# Minibinder design against a CarD family protein

The target is a protein from an Erysipelotrichaceae bacterium, annotated as a CarD family transcriptional regulator. Its site follows a helical face from F129 to R157, flanked by a patch around F92 and by strands carrying N67, N75 and Y78. All structures and outcomes here are computed, and none has been tested experimentally.

Target sequence: METCLTCKSPLCISHIRLFRTLSEKQQALIVANVIRIPLKKGEIFIHEQEPLSSFVVINRGRFKAYNDTIDGRRNVVYFYRSGDFFGENCLFHPVDSPFTVECVEDGSLCTIPSDIMHRLIQQDHDLSFALLAGLSYRIEALEDEIKSVHVERLENRLYGLLKSLELDYGVVRNGERIIRLPLSQEEMASRLGSSREAISRTLKKMENAGKIRILAHKEILLP

Starting binder: MRRRIDDPEYFEEVLKILFSKIERLVKLLKEAKNSNGNVSDTMREIVFELMEVEEDLFELKLGNR

Co-folded model of the target and the binder:
Amino acid sequence: METCLTCKSPLCISHIRLFRTLSEKQQALIVANVIRIPLKKGEIFIHEQEPLSSFVVINRGRFKAYNDTIDGRRNVVYFYRSGDFFGENCLFHPVDSPFTVECVEDGSLCTIPSDIMHRLIQQDHDLSFALLAGLSYRIEALEDEIKSVHVERLENRLYGLLKSLELDYGVVRNGERIIRLPLSQEEMASRLGSSREAISRTLKKMENAGKIRILAHKEILLP
Amino acid sequence: MRRRIDDPEYFEEVLKILFSKIERLVKLLKEAKNSNGNVSDTMREIVFELMEVEEDLFELKLGNR
Repeated sequence: METCLTCKSPLCISHIRLFRTLSEKQQALIVANVIRIPLKKGEIFIHEQEPLSSFVVINRGRFKAYNDTIDGRRNVVYFYRSGDFFGENCLFHPVDSPFTVECVEDGSLCTIPSDIMHRLIQQDHDLSFALLAGLSYRIEALEDEIKSVHVERLENRLYGLLKSLELDYGVVRNGERIIRLPLSQEEMASRLGSSREAISRTLKKMENAGKIRILAHKEILLP
Repeated sequence: MRRRIDDPEYFEEVLKILFSKIERLVKLLKEAKNSNGNVSDTMREIVFELMEVEEDLFELKLGNR
């Protein structure tokens, strides 16, 4: 069981960054109400759609949060490590967990009743700021992921357009099939709802990945 | 009639909604950091919008396959 290096209590929270700036009185309130739950690799803390009434901080180990798709595929949304948190959505009203949370590396979670955390947030601006900082990192990560999904969608649509053009405008030269493009990059951008610059960058990315080879003006080889 | 994420028009609509929600989240974060008052209400709104972004992004990821 992990203990605080300073106070030697297994329930000490002073090592948790989120709570570091709390007064001794406020830390004692958390310690008096915290439940520490040890988990081993593969164990599940909470299943998607199960009631969640506690704010949860990763004390030790590593965890993942995920949804399962209708077809049985797994969408891992977050990876958590010591000091990370979840369950902030239950601070304001009862919720069902939007994710399954599973232990990836042996550790423990600190659960804190949501009403206690809500009261502390109202009393302590530094705690509120620390929570906002944590949420800010998540928002940035989600924004990056949204941009990545958008780029991947354009690449797939552009490749699909090239494959369709190969059927009608493909010629064979030296045993290789080459597309003589009937569209400018600007026209391809218009057709795909994008910009010419985005098309140009995407074509170059596809060539660097070996998915196409750009030959002469308006000539593309699909390997 | 249910819209599908593999419909290019619907995909773009969800994308636009997602970027709009991100822009709103950034605005709310700035308000919360500059506030001397009711941070709890702003934080509640951030948490709600974040949950919606997570759900919509999951749907986009299904359609990107």

The 65-residue binder lays two helices across this site. Below, residues numbered up to 65 belong to the binder, and higher numbers to the target. Each design is built on and compared with the parent sequence, the best one so far.

## Helix 2 and its neighbors

K61R is predicted to be severely damaging. Near the end of helix 2, K61 hydrogen bonds to target N75 and forms a salt bridge with E145. Arginine keeps the salt bridge and rests against V149, but loses N75. Binder M51 and L60 also lose their contacts with N89 and V149, while F11 gains one with V149. Positive charge alone seems insufficient, perhaps because the broader guanidinium group fits poorly between N75 and E145. K61 stays.

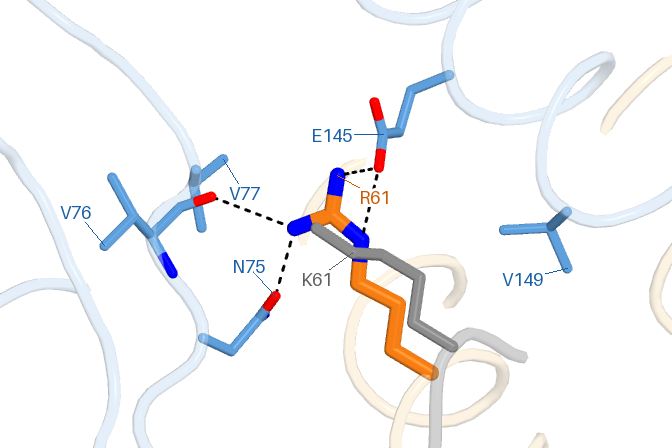
K61R near target N75, E145 and V149, with the old side chain in gray, the new one in orange and target residues in blue. Each close-up shows one of several predicted models, with close polar atoms joined by dashes; a bond that most other predictions lack is treated as absent in the text.

L29D+E54S is computed to be highly unfavorable, and the complex can no longer be modelled reliably. In the parent sequence, L29 on helix 1 lies against target L132, S136 and I139. E54 on helix 2 hydrogen bonds to Y78 and touches F99 and L142. Aspartate would put a charge on a largely nonpolar surface, and serine is probably too short to reach Y78. Either could be responsible, and neither is kept.

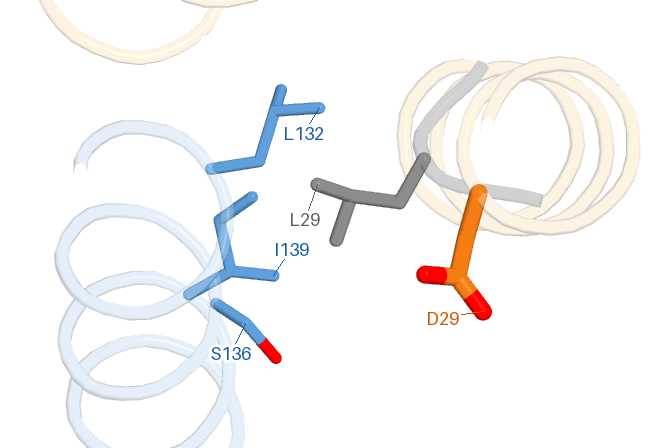
L29D beside target L132, S136 and I139, with the variant superimposed on the parent pose.

E54D+R65K is also predicted to be very damaging, leaving the binder's placement uncertain. Aspartate retains the charge of E54 but is one methylene shorter, which may put Y78 out of reach. At the C-terminus, R65 lies against the like-charged target R73, and lysine remains positive. Both designs that shorten E54 fare badly, suggesting that length matters, although each carries a second mutation. The parent sequence is unchanged.

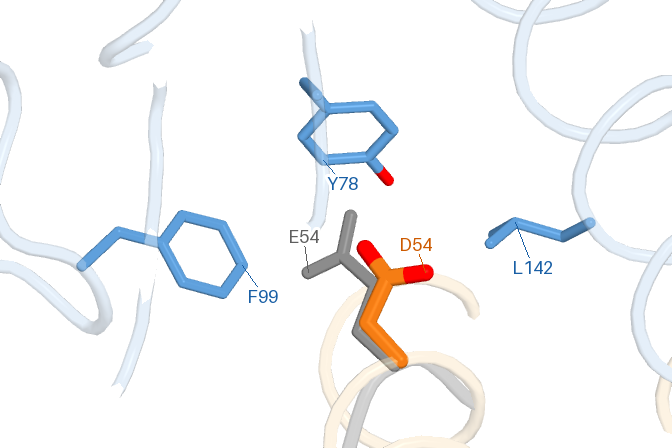
E54D with target Y78, F99 and L142, shown with the variant overlaid on the parent pose.

## Around target F92 and L132

R44E is computed to be unfavorable. Arginine and glutamate both lie against target F92 from helix 2, and the only contact lost is a distant one, between binder N64 and V149. The contacts therefore explain little. An aromatic ring may suit a cationic neighbor better than a carboxylate, and R44 is retained.

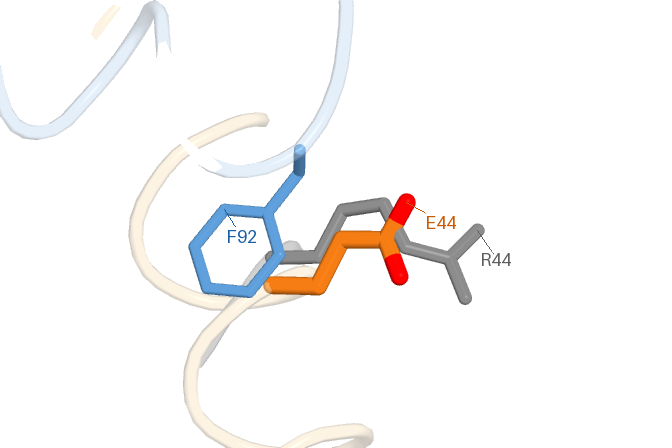
R44E next to target F92.

M43P is predicted to be strongly damaging, with no dependable model of the complex. M43 extends from helix 2 into a mostly hydrophobic pocket formed by target F92, I121, S128, L131 and L132. Proline cannot reach as far and lacks the backbone NH used in helical hydrogen bonding, so it probably disturbs both pocket filling and the helix. Methionine stays.

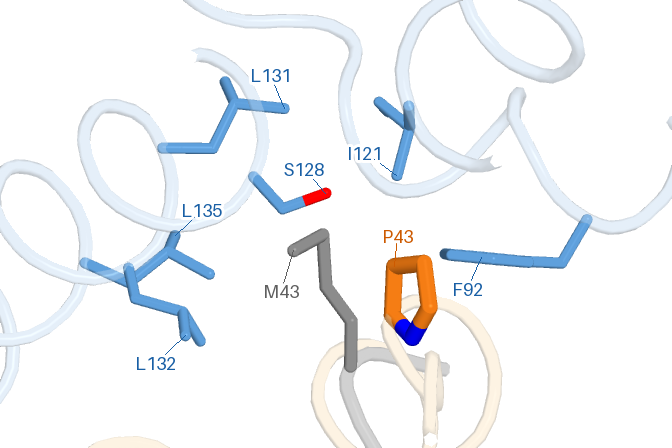
M43P among target F92, I121, S128, L131, L132 and L135, with the variant placed on the parent pose.

For L29W, the computed result is highly unfavorable, and the binding mode again becomes uncertain. Tryptophan is hydrophobic, but its rigid indole may be too large for the space leucine occupies against target L132, S136 and I139. Together with the earlier design containing L29D, this suggests a need for a nonpolar side chain of moderate size. L29 remains.

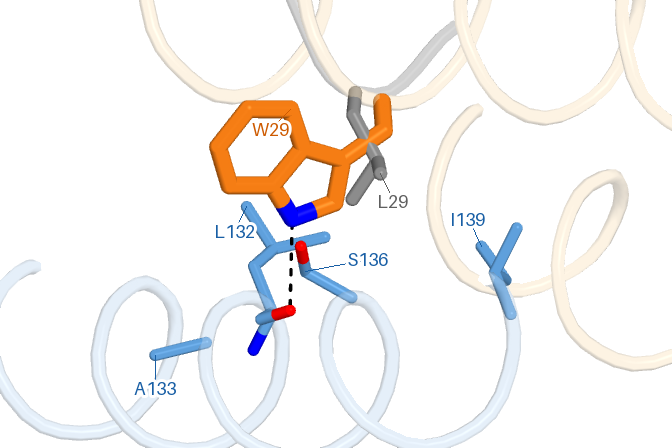
L29W alongside target L132, A133, S136 and I139.

## The binder's ends

F58K+R65Q is predicted to be advantageous. Late in helix 2, F58 lies across the polar target residues N67, T69 and N75, whereas lysine touches only N67. Glutamine at 65 keeps the contact with R73 without the like charge. Elsewhere, the backbone of binder I5 gains a hydrogen bond to R153 and F11 reaches V149, while N64 loses its hydrogen bonds to E152 and R153. Reduced repulsion and a better match to the polar strands are both plausible, but their contributions cannot be separated. This design becomes the parent sequence.

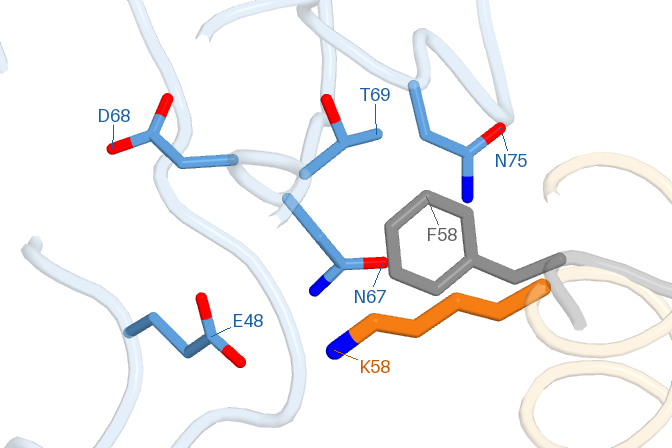
F58K near target N67, D68, T69 and N75.

F11Y is computed to be unfavorable. Early in helix 1, F11 nestles against target V149, H150 and R153. Tyrosine retains only R153, and the backbone hydrogen bond from binder D6 to R153 disappears. The added hydroxyl may push the ring out of its seat and shift the adjoining loop. F11 is kept.

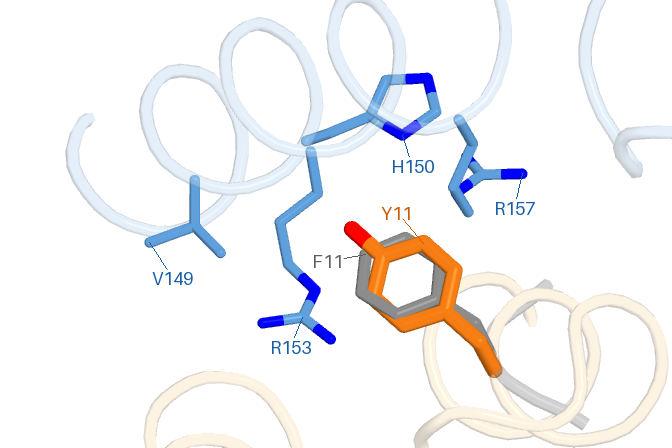
F11Y with target V149, H150, R153 and R157.

## Target I139, I146 and the flanking surfaces

L25R is predicted to be severely damaging, and yields no trustworthy complex. L25, midway along helix 1, rests on target I139. Arginine would bring a charged group to this aliphatic surface, where shedding water is likely to be costly. The parent sequence keeps leucine.

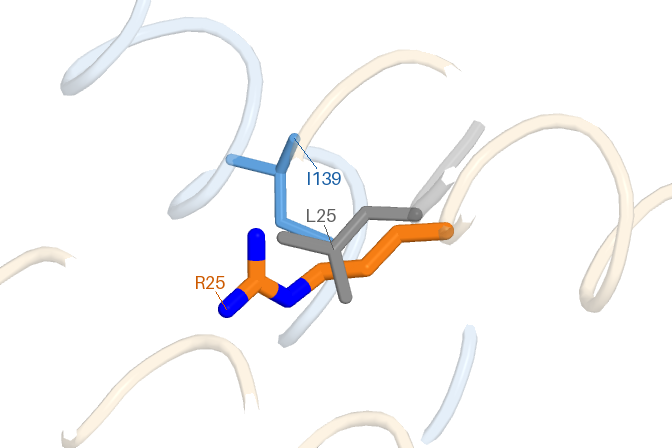
L25R beside target I139, with the variant superimposed on the parent pose.

L18H is likewise computed to be very unfavorable, with the binder's position left unresolved. L18 sits two turns earlier on helix 1, against target I146. A flat, polar imidazole is probably a poor substitute for leucine against this branched hydrocarbon side chain, so the mutation is dropped.

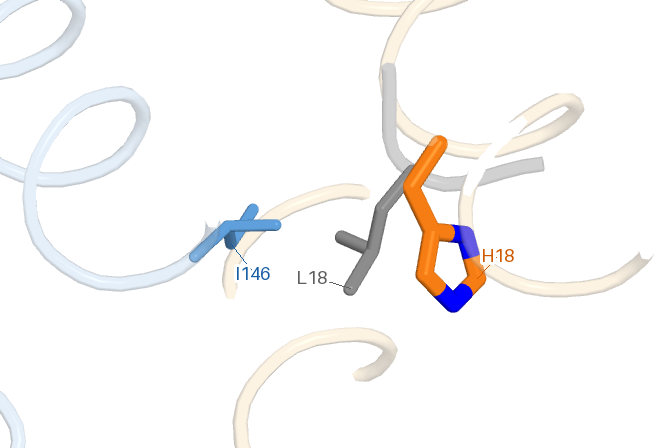
L18H next to target I146.

S40M is predicted to be advantageous. Near the start of helix 2, serine only grazes target F92 and H118. Methionine settles against both and extends to I121 and Q122. Its long, flexible, nonpolar side chain appears to fill unused space beside the M43 pocket. S40M joins the parent sequence.

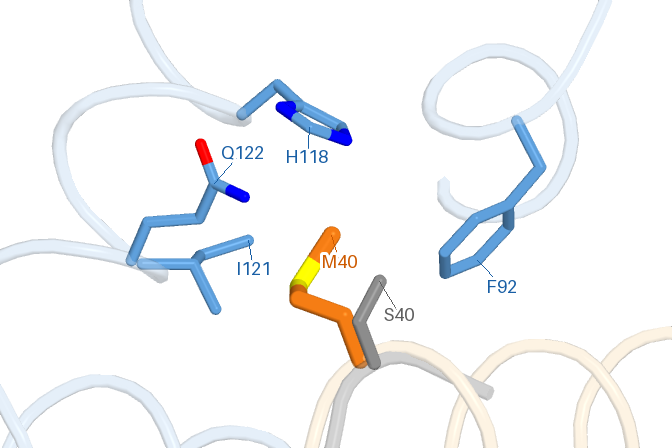
S40M with target F92, H118, I121 and Q122.

The computed outcome for L15V+V26K, both on helix 1, is favorable. The smaller valine at 15 preserves the contact with target H150. V26 has no consistent partner, but lysine forms a salt bridge with E143. Binder E12 also gains contacts with H150 and G193, while E23 comes close to the like-charged E143. The salt bridge may help, as may the room freed near H150, but neither mutation is tested alone. Both are carried forward.

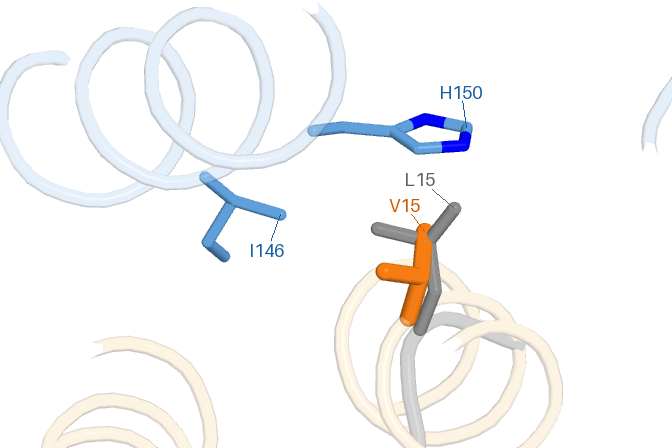
L15V near target I146 and H150.

## The C-terminal loop and contacts along both helices

N64M is predicted to be tolerated, with essentially no change. In the current parent sequence, this loop residue has no persistent contact with the target, and methionine makes none either. That probably explains the indifference, and N64 is left in place.

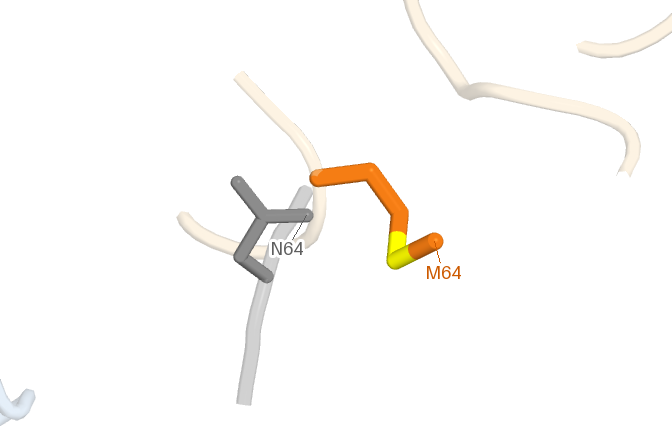
N64M with the parent binder overlaid on the new pose and no target residue near enough to draw.

M51Q+N64M is computed to be neutral as well. On helix 2, glutamine replaces methionine's packing against target N89 with a hydrogen bond. This time M64 touches R153, and binder F11 contacts V149. Since N64M alone changes little, position 51 seems to accept either way of meeting N89. Neither mutation is adopted.

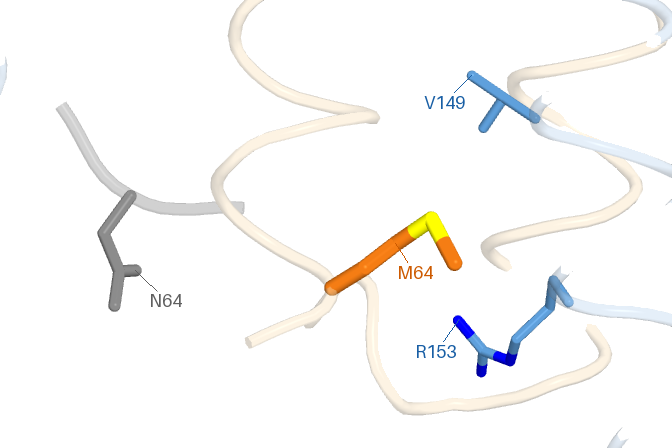
N64M near target V149 and R153, with the parent binder overlaid on the new pose.

E12R+I22M, on helix 1, is predicted to be strongly damaging. E12 hydrogen bonds to target H150 and touches G193, while arginine keeps only G193 and brings positive charge toward a region containing R153 and R157. Methionine at 22 meets I139, E143 and I146 just as isoleucine does, though binder V53 loses L142. The contacts point toward E12R, but a poorer fit of methionine cannot be excluded. Both are discarded.

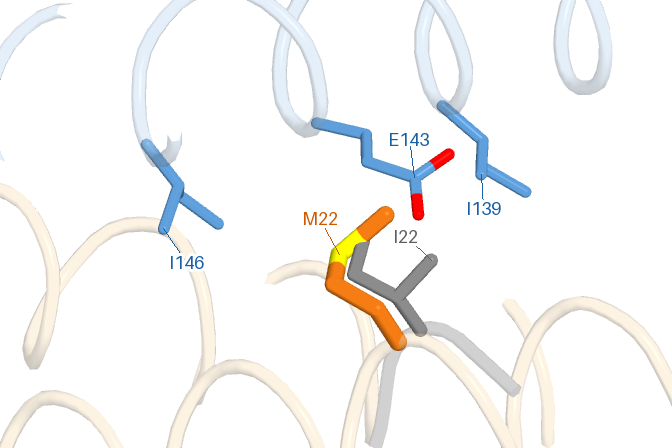
I22M against target I139, E143 and I146.

## What the target wants from a binder

The best design is L15V+V26K+S40M+F58K+R65Q. It is computed to be far more favorable than the start, and its interface is modelled with confidence.

Final binder: MRRRIDDPEYFEEVVKILFSKIERLKKLLKEAKNSNGNVMDTMREIVFELMEVEEDLKELKLGNQ

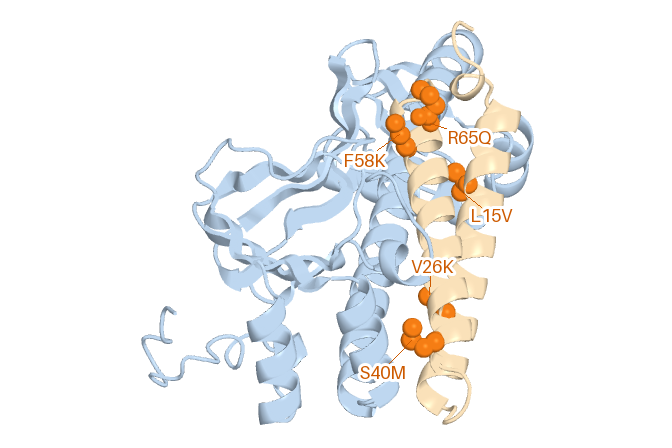
The final complex, with the target in pale blue, the binder in pale orange and side chains that differ from the start as orange spheres.

The predictions favor a nonpolar helix 1 face, with leucines at 18, 25 and 29 covering target I146, I139 and L132, and an unsubstituted phenyl ring at 11 beside H150 and R153. On helix 2, they favor methionines at 40 and 43 to fill the patch around F92, with R44 alongside.

Polar contacts appear to depend on reach and shape. K61 spans target N75 and E145, and designs with paired mutations tentatively support E54 at Y78 and E12 at H150. Also favored, though only in pairs, are V15 with K26 facing E143, and K58 with an uncharged Q65 near R73. Positions 51 and 64 accept the substitutions tried.

The predictions argue against polar or charged side chains on the leucine face, tryptophan at 29, tyrosine at 11, proline at 43, glutamate at 44 and arginine at 61. Shortening E54 or reversing the charge of E12 also looks risky.